# Changes to a nanobody directed at a Sphingomonas Hpt domain

The target was an Hpt domain-containing protein from an unclassified Sphingomonas.

Target sequence: MEDDFTRMLADRFRTRAASDYSGLLDALQANDLERVFALSHALSGTAGTLGFPEISKHAENLERAVDAGQTDVWQVAYPLVEALRALSCGTDGS

Starting nanobody, numbered sequentially like the target: EVQLVESGGGLVQPGGSLRLSCAASGYTLSTSPNGWYRQAPGKGREFVAAIYPDGDTIYADSVKGRFTISRDNSKNTVYLQMNSLRAEDTAVYYCAAANKKYPGSSYWGQGTQVTVSS

Co-folded model of the target and the binder:
Amino acid sequence: MEDDFTRMLADRFRTRAASDYSGLLDALQANDLERVFALSHALSGTAGTLGFPEISKHAENLERAVDAGQTDVWQVAYPLVEALRALSCGTDGS
Amino acid sequence: EVQLVESGGGLVQPGGSLRLSCAASGYTLSTSPNGWYRQAPGKGREFVAAIYPDGDTIYADSVKGRFTISRDNSKNTVYLQMNSLRAEDTAVYYCAAANKKYPGSSYWGQGTQVTVSS
């Protein structure tokens, strides 16, 4: 059950999905692993709290891969990239 | 046990400033969105401002340019800097944090009174 505060925050999260998608892609293309870690960490917490459990799980997986010292993270990043792209297209996949 | 404790409210003249604080215990504020609501006498609860873990912020139109939300992760505290206060800002201000355990619900504080007297 979603209260008014959480609903408003989830709506904002949906609205910014295109920006999050672009920011993550930019970081991955630049091989900026510090930024990939920061983005995935923030997304994991935010998405899980706001009712986007798949995005949260994908972000957690990417965060863990970077934290473990992986330098080629695209395979782990793809599910998160695709989930953000899908959300940015305005379709509620819940 | 999660507790959100607001402070910093009080009586201020129009045009004045106040800084509200919300200290959290039993919950790490930086891991979820949190923010402020207010309720004036005889009115429903009104959104004021929120901050996301990545620092993204949202403001109600009525407070944009006058209020600033911020967070100090080392103190596990979220702040609301209120400048250029007006009589219509008079309300009880509530801290809220999105509930990580039960997505879709929130923790709320007890509130702090802000009175802007003209």

All structures and effects on binding were computed, and none was tested by experiment.

1. The first candidate carried T57V in CDR2, a change predicted to be neutral. Threonine lay at the edge of the interface, just grazing target R12, and the similarly sized valine did the same, which suggested that the hydroxyl contributed little. The starting design remained the template, the sequence from which the next candidate was made.

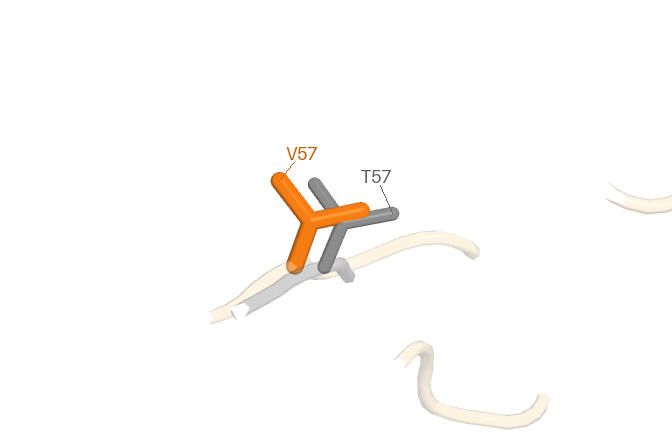
T57V, with no target residue near enough to draw; close-ups show the old side chain in gray, the new one in orange and target residues in blue. These views use one predicted model apiece and draw its polar contacts as dashes; the description keeps to bonds found in a majority of the models.

2. With A98T in CDR3, predicted affinity was higher. Alanine had made only glancing contact with target F5, T6, L9 and T49, whereas threonine packed against F5 and T49 and formed a hydrogen bond to T49. Its methyl and hydroxyl groups probably suited a site that was partly nonpolar and partly polar. Elsewhere, binder P33 and F47 gained packing contacts while S32 and P53 lost some. This candidate became the template.

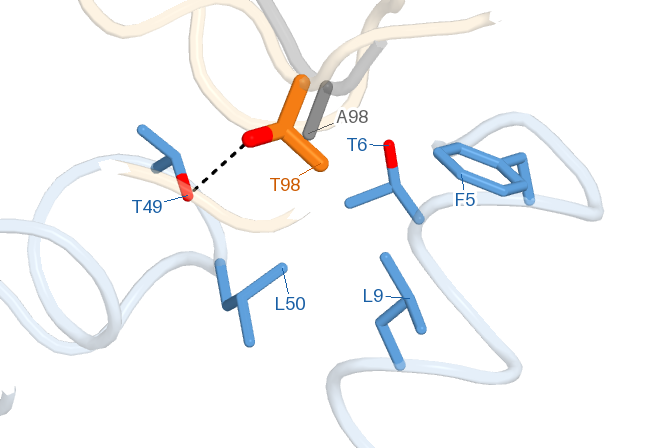
A98T with target F5, T6, L9, T49 and L50.

3. T31S in CDR1 left predicted affinity essentially unchanged. Threonine had skimmed target H41, G45 and T46, and serine still skimmed the last two. The missing methyl group apparently mattered little at this peripheral position, and the template was kept.

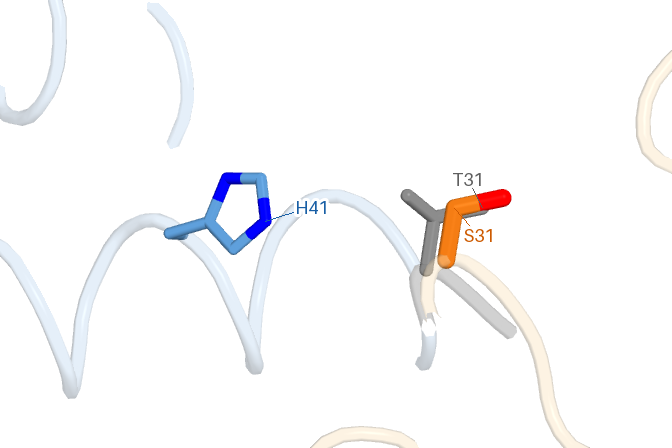
T31S beside target H41.

4. G35R+A50E, in CDR1 and CDR2, was predicted to destabilize the complex severely. In the template, binder A50 rested against target F5, with binder G35 at the fringe of the same residue. The candidate could not be placed reliably on the target. Long, charged side chains probably fitted poorly beside the phenyl ring, although the two effects could not be separated. Neither change was retained.

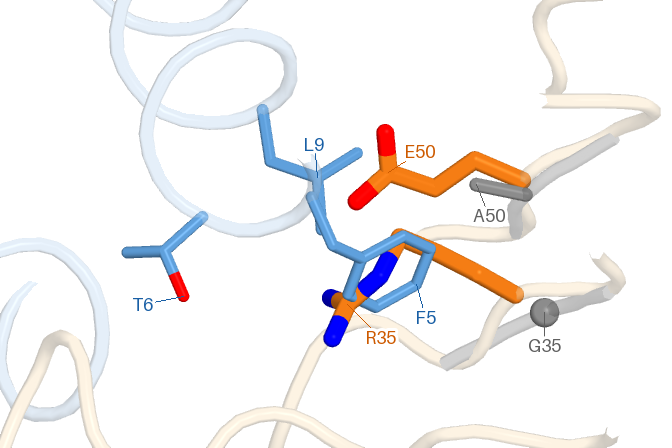
G35R+A50E laid onto the template's pose, with target F5, T6 and L9.

5. Predicted affinity was lower with Y52L in CDR2. Tyrosine had packed against target L9, R12 and T46 and formed a hydrogen bond to the L9 backbone. Leucine, shorter and without a hydroxyl, only brushed L9 and R12. The loss of both ring packing and a polar anchor was the likely cause, and the template kept Y52.

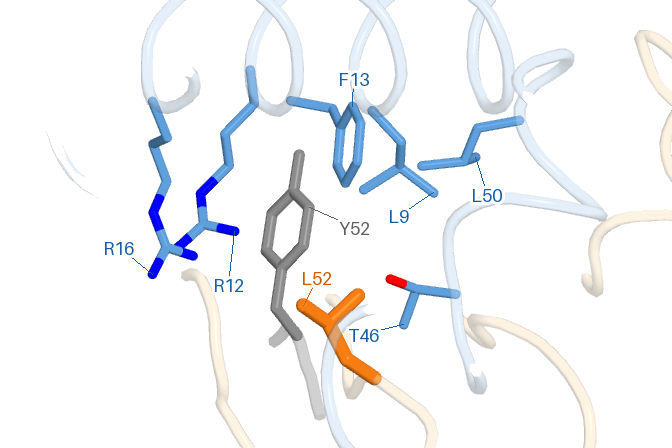
Y52L among target L9, R12, F13, R16, T46 and L50.

6. D56E+K100R, in CDR2 and CDR3, was predicted to be deleterious. Both changes preserved charge and partners: binder E56 still formed salt bridges with target R12 and R16, and binder R100 lay against target T49 as the lysine had. Framework Y37 also gained contact with target D4. These contacts did not explain the decline, and the candidate was set aside.

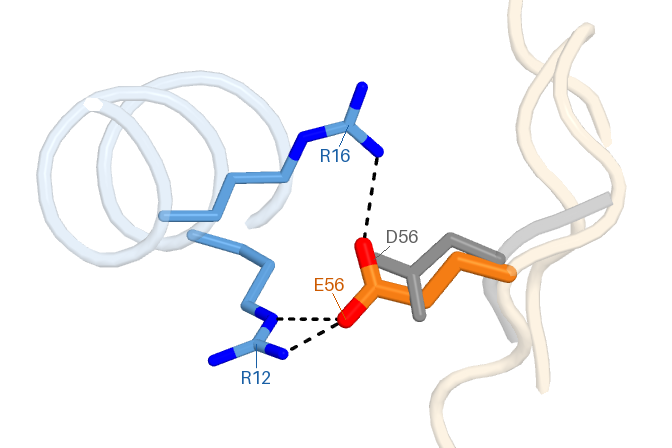
D56E with target R12 and R16.

7. For G35V in CDR1, predicted affinity was much lower. Glycine had made only marginal contact with target F5, and the valine candidate gave no dependable model of the complex. The position probably offered no room for a branched side chain, even a nonpolar one, so a residue with almost no contact could still be important. Glycine was retained.

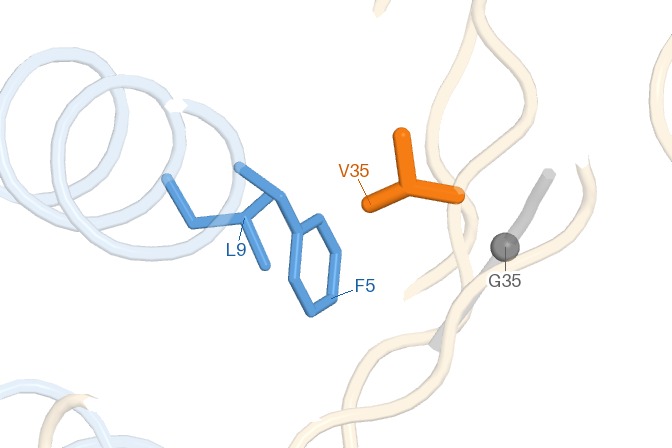
G35V near target F5 and L9.

8. The CDR2 pair A50Y+Y52H was predicted to be strongly deleterious. It altered both the alanine that met target F5 and the tyrosine that met target L9, R12 and T46, and the binding geometry became uncertain. A large ring at binder position 50 may have crowded the site, or histidine may have fallen short of the L9 backbone. The template stayed as it was.

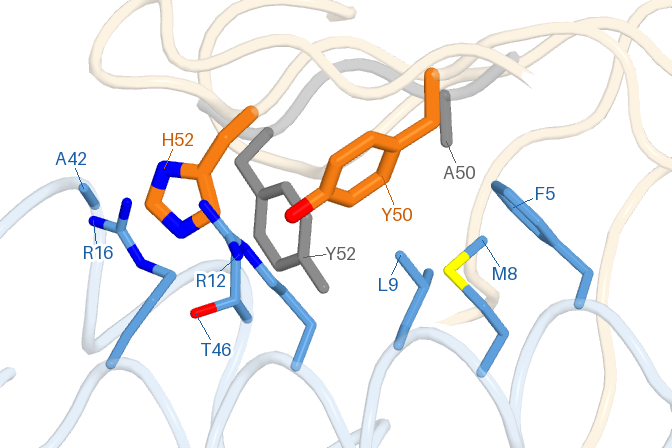
A50Y+Y52H with target residues including F5, M8, L9, R12 and T46.

9. S32Y+G104R, in CDR1 and CDR3, was predicted to stabilize the complex. Serine had scarcely reached target G45 and T49, but tyrosine packed against both, plausibly because a glycine in a helix leaves a shallow surface for a ring. At binder position 104, a hydrogen bond between backbones moved from target D3 to T49, and the arginine lay against target G51. Binder A50 also gained target L9, while binder Y52 added packing with target R16 and a hydrogen bond to the F13 backbone. Neither change could be credited alone, and both entered the template.

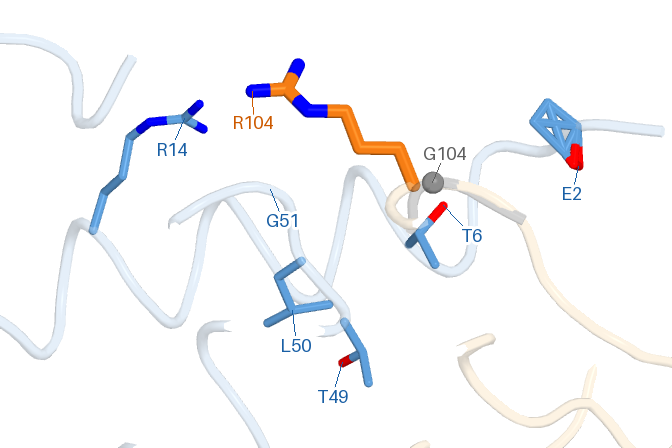
G104R with target E2, T6, R14, T49, L50 and G51.

10. With T98S+S106G in CDR3, predicted affinity was far lower. In the template, binder T98 packed against and hydrogen-bonded to target T49, and binder S106 hydrogen-bonded to target D3. No trustworthy arrangement emerged for the candidate. Loss of the threonine methyl, loss of the serine hydroxyl or greater loop flexibility could each have contributed. Both changes were dropped.

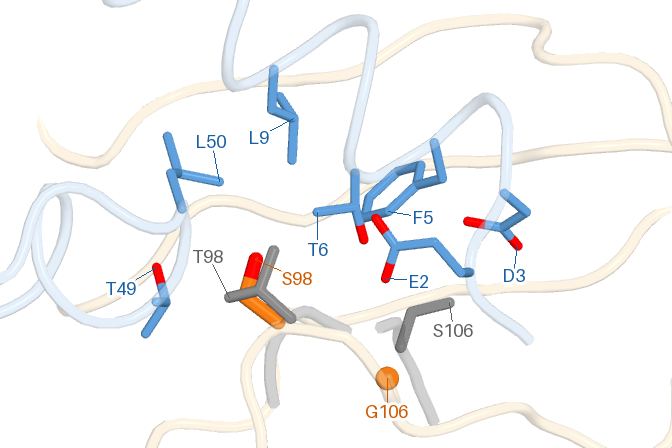
T98S+S106G with target residues including D3, F5, T6 and T49.

11. Y52W in CDR2 was predicted to destabilize the complex. Tryptophan kept the packing against target L9, R12, R16 and T46 and extended it to F13 and L50, but lacked tyrosine's hydrogen bonds to the L9 and F13 backbone. Binder I58 also lost contact with target L9. Together with the leucine result, this suggested that nonpolar surface could not replace a well-placed hydroxyl. Tyrosine stayed in the template.

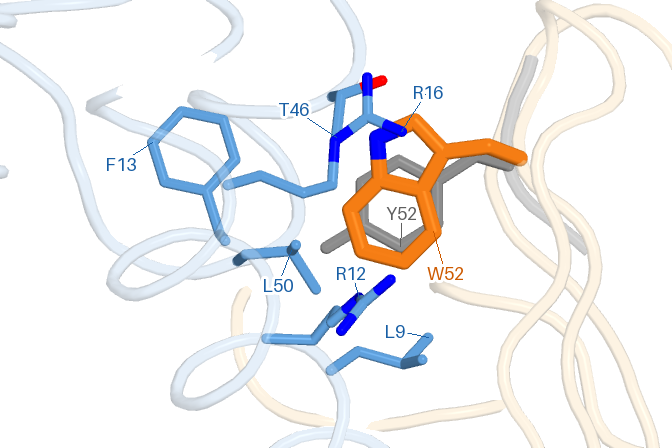
Y52W among target L9, R12, F13, R16, T46 and L50.

12. The candidate bearing P33L+D56T, in CDR1 and CDR2, had much lower predicted affinity. Binder P33 had rested on target L9 and T46, and binder D56 had paired with target R12 and R16. The new contacts could not be assigned with confidence. One change removed a rigid ring that may have shaped the loop and the other removed a complementary charge, so either could have been responsible. Neither was carried forward.

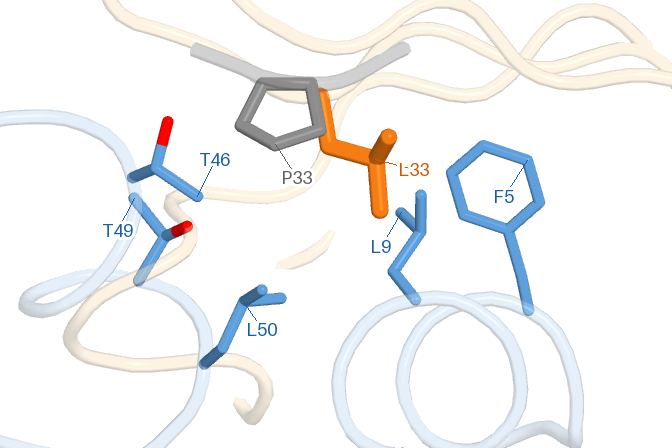
P33L laid onto the template's pose, with target F5, L9, T46, T49 and L50.

13. A97S+S106N in CDR3 was predicted to be highly deleterious. Binder A97 had only grazed target F5, while binder S106 supplied a hydrogen bond to target D3. The candidate had no well-defined binding mode, leaving the cause unresolved; added polarity near F5 and a poorer fit to D3 were both possible. The template was unchanged.

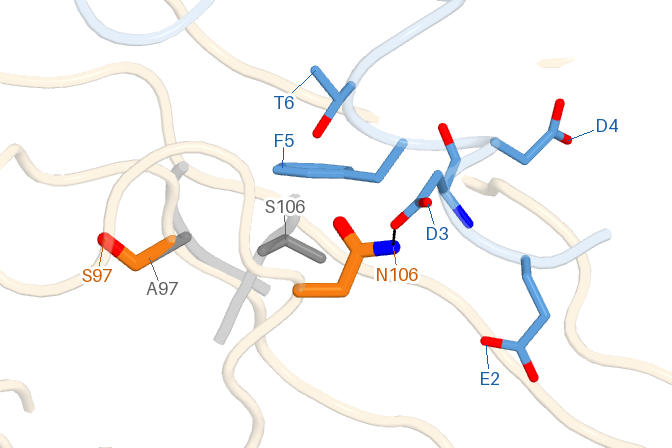
A97S+S106N with target E2, D3, D4, F5 and T6.

14. I58L in CDR2 was predicted to be beneficial. Isoleucine had packed against target L9 and R12, whereas leucine packed against M8 and R12. Framework F47 gained contact with target L9 and binder P53 with target A42, although binder Y52 gave up its contacts with target F13 and R16. Since the two side chains were isomers, the gain probably came from shape, with the shifted branch fitting the helix better. This candidate became the template.

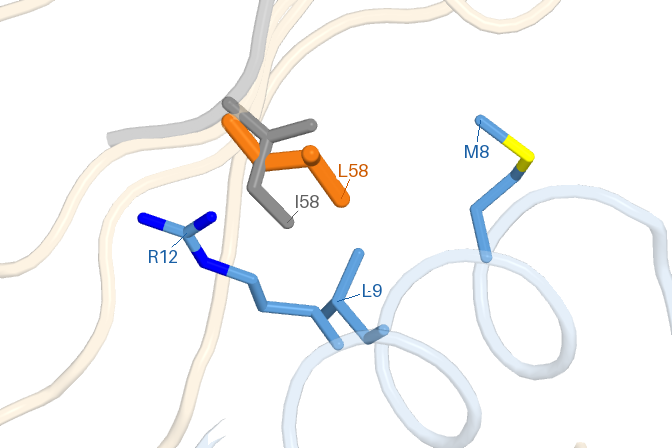
I58L against target M8, L9 and R12.

15. N34S in CDR1 made no appreciable difference to predicted affinity. Asparagine and serine each lay just within reach of target F5, and no contacts changed elsewhere. The amide seemed to add little to recognition, and the change was not adopted.

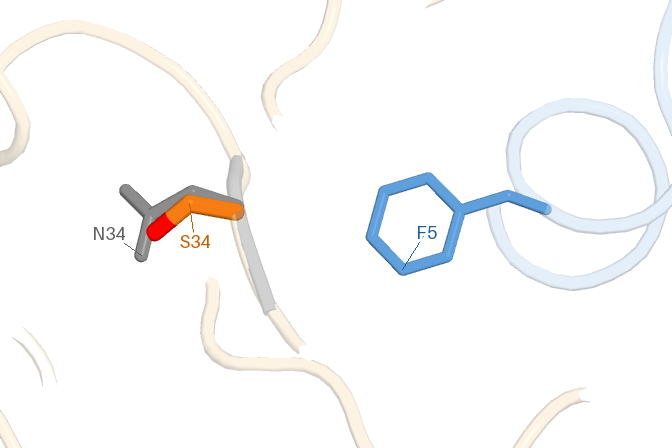
N34S near target F5.

16. T98L in CDR3 was predicted to destabilize the complex greatly. Leucine kept the packing with target F5 and T49 and added L9 and L50, but lost the hydrogen bond to T49. Binder P53 and P103 lost their packing with target A42 and T49, respectively, and new salt bridges from binder R45 and R104 to target D3 and E2 did not compensate. The site appeared to favor a compact side chain with a hydroxyl over a larger hydrophobic one. Threonine was kept.

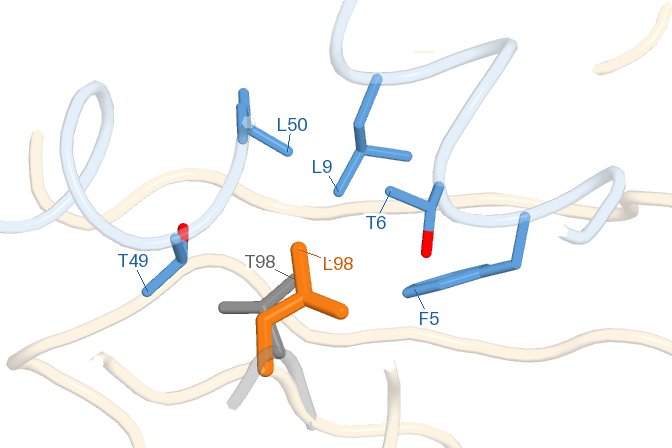
T98L with target F5, T6, L9, T49 and L50.

17. Predicted affinity was far lower for Y52P+D54H in CDR2. Binder D54 had sat near the like-charged target D20, but had also formed a salt bridge with target R16. Histidine gave up that negative charge, while proline removed the ring and hydroxyl that engaged target L9 and may have distorted the loop. No reliable complex was obtained, and the loss could not be apportioned. The candidate was discarded.

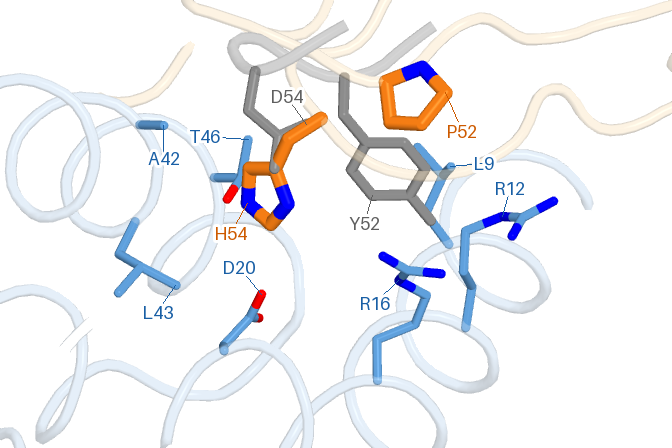
Y52P+D54H with target residues including L9, R12, R16, D20 and T46.

18. A50V in CDR2 was predicted to be severely deleterious. The alanine methyl had fitted against target F5 and L9, and with valine the nanobody found no convincing placement. Even a modest, nonpolar enlargement seemed too much for the space, consistent with the paired changes that had put glutamate or tyrosine here. The template retained alanine.

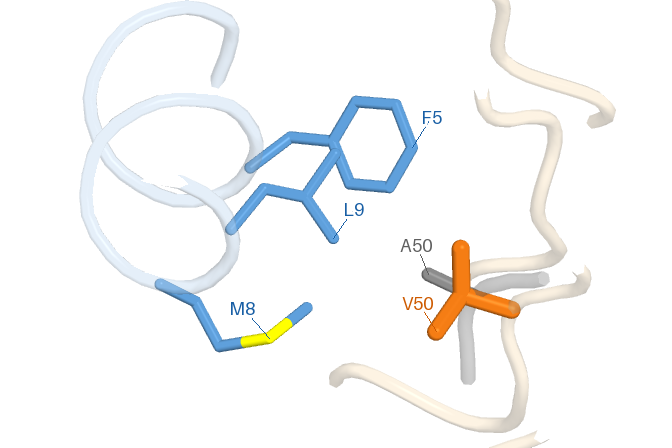
A50V beside target F5, M8 and L9.

19. With Y32R in CDR1, predicted affinity was lower. Tyrosine had covered target G45 and T49, whereas arginine merely brushed T49. A flat ring probably matched this stretch of helix better than a flexible, charged chain. This supported a role for binder Y32, without establishing its share of the gain in candidate 9, and the change was rejected.

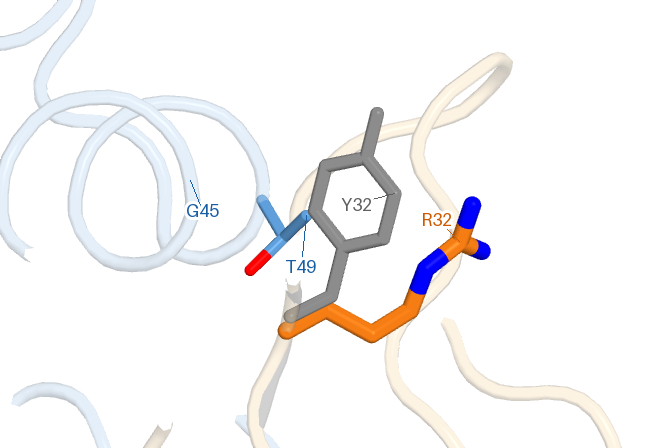
Y32R with target G45 and T49.

The best design was candidate 14, which carried S32Y+I58L+A98T+G104R and had much higher predicted affinity than the starting nanobody.

Final sequence: EVQLVESGGGLVQPGGSLRLSCAASGYTLSTYPNGWYRQAPGKGREFVAAIYPDGDTLYADSVKGRFTISRDNSKNTVYLQMNSLRAEDTAVYYCAATNKKYPRSSYWGQGTQVTVSS

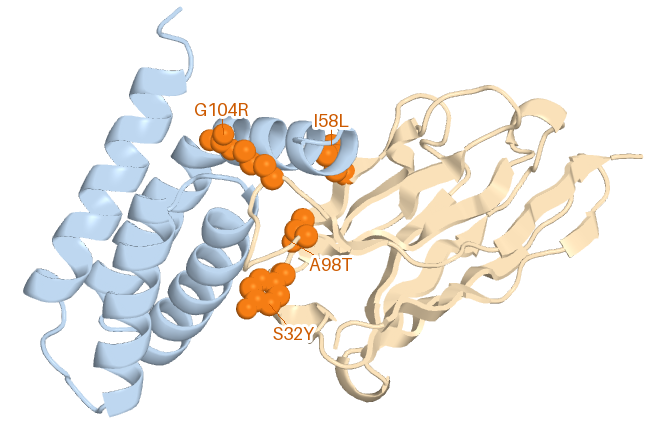
The whole final complex, with the target in pale blue, the binder in pale orange and the side chains of S32Y+I58L+A98T+G104R as orange spheres.

The predictions favored a binder that closely enclosed the hydrophobic target residues F5, M8 and L9. Framework Y37 and F47 supplied aromatic surfaces, P33 and L58 supplied aliphatic ones, and A50 and A96 met the target's F5 with small side chains. Leaving room appeared essential, since valine in place of either binder G35 or A50 was enough to lower predicted affinity sharply.

Around target R12 and R16, the favored design presented the acidic D54 and D56, although neither was varied alone. Beside them, binder position 52 was best served by tyrosine, which combined ring packing with a hydrogen bond to the target backbone. Around target G45 and T49, the models favored an aromatic ring at binder position 32 and a compact, hydrogen-bonding threonine at 98. Binder R104 and S106 extended the interface to target G51 and D3, respectively, though their individual contributions were not isolated.

Conservative changes at the peripheral binder positions 31, 34 and 57 were predicted to be neutral. The predictions argued against adding bulk beside target F5, and against exchanging the hydrogen bonds of binder Y52 or T98 for more hydrophobic contact, even when the larger side chain touched more of the target.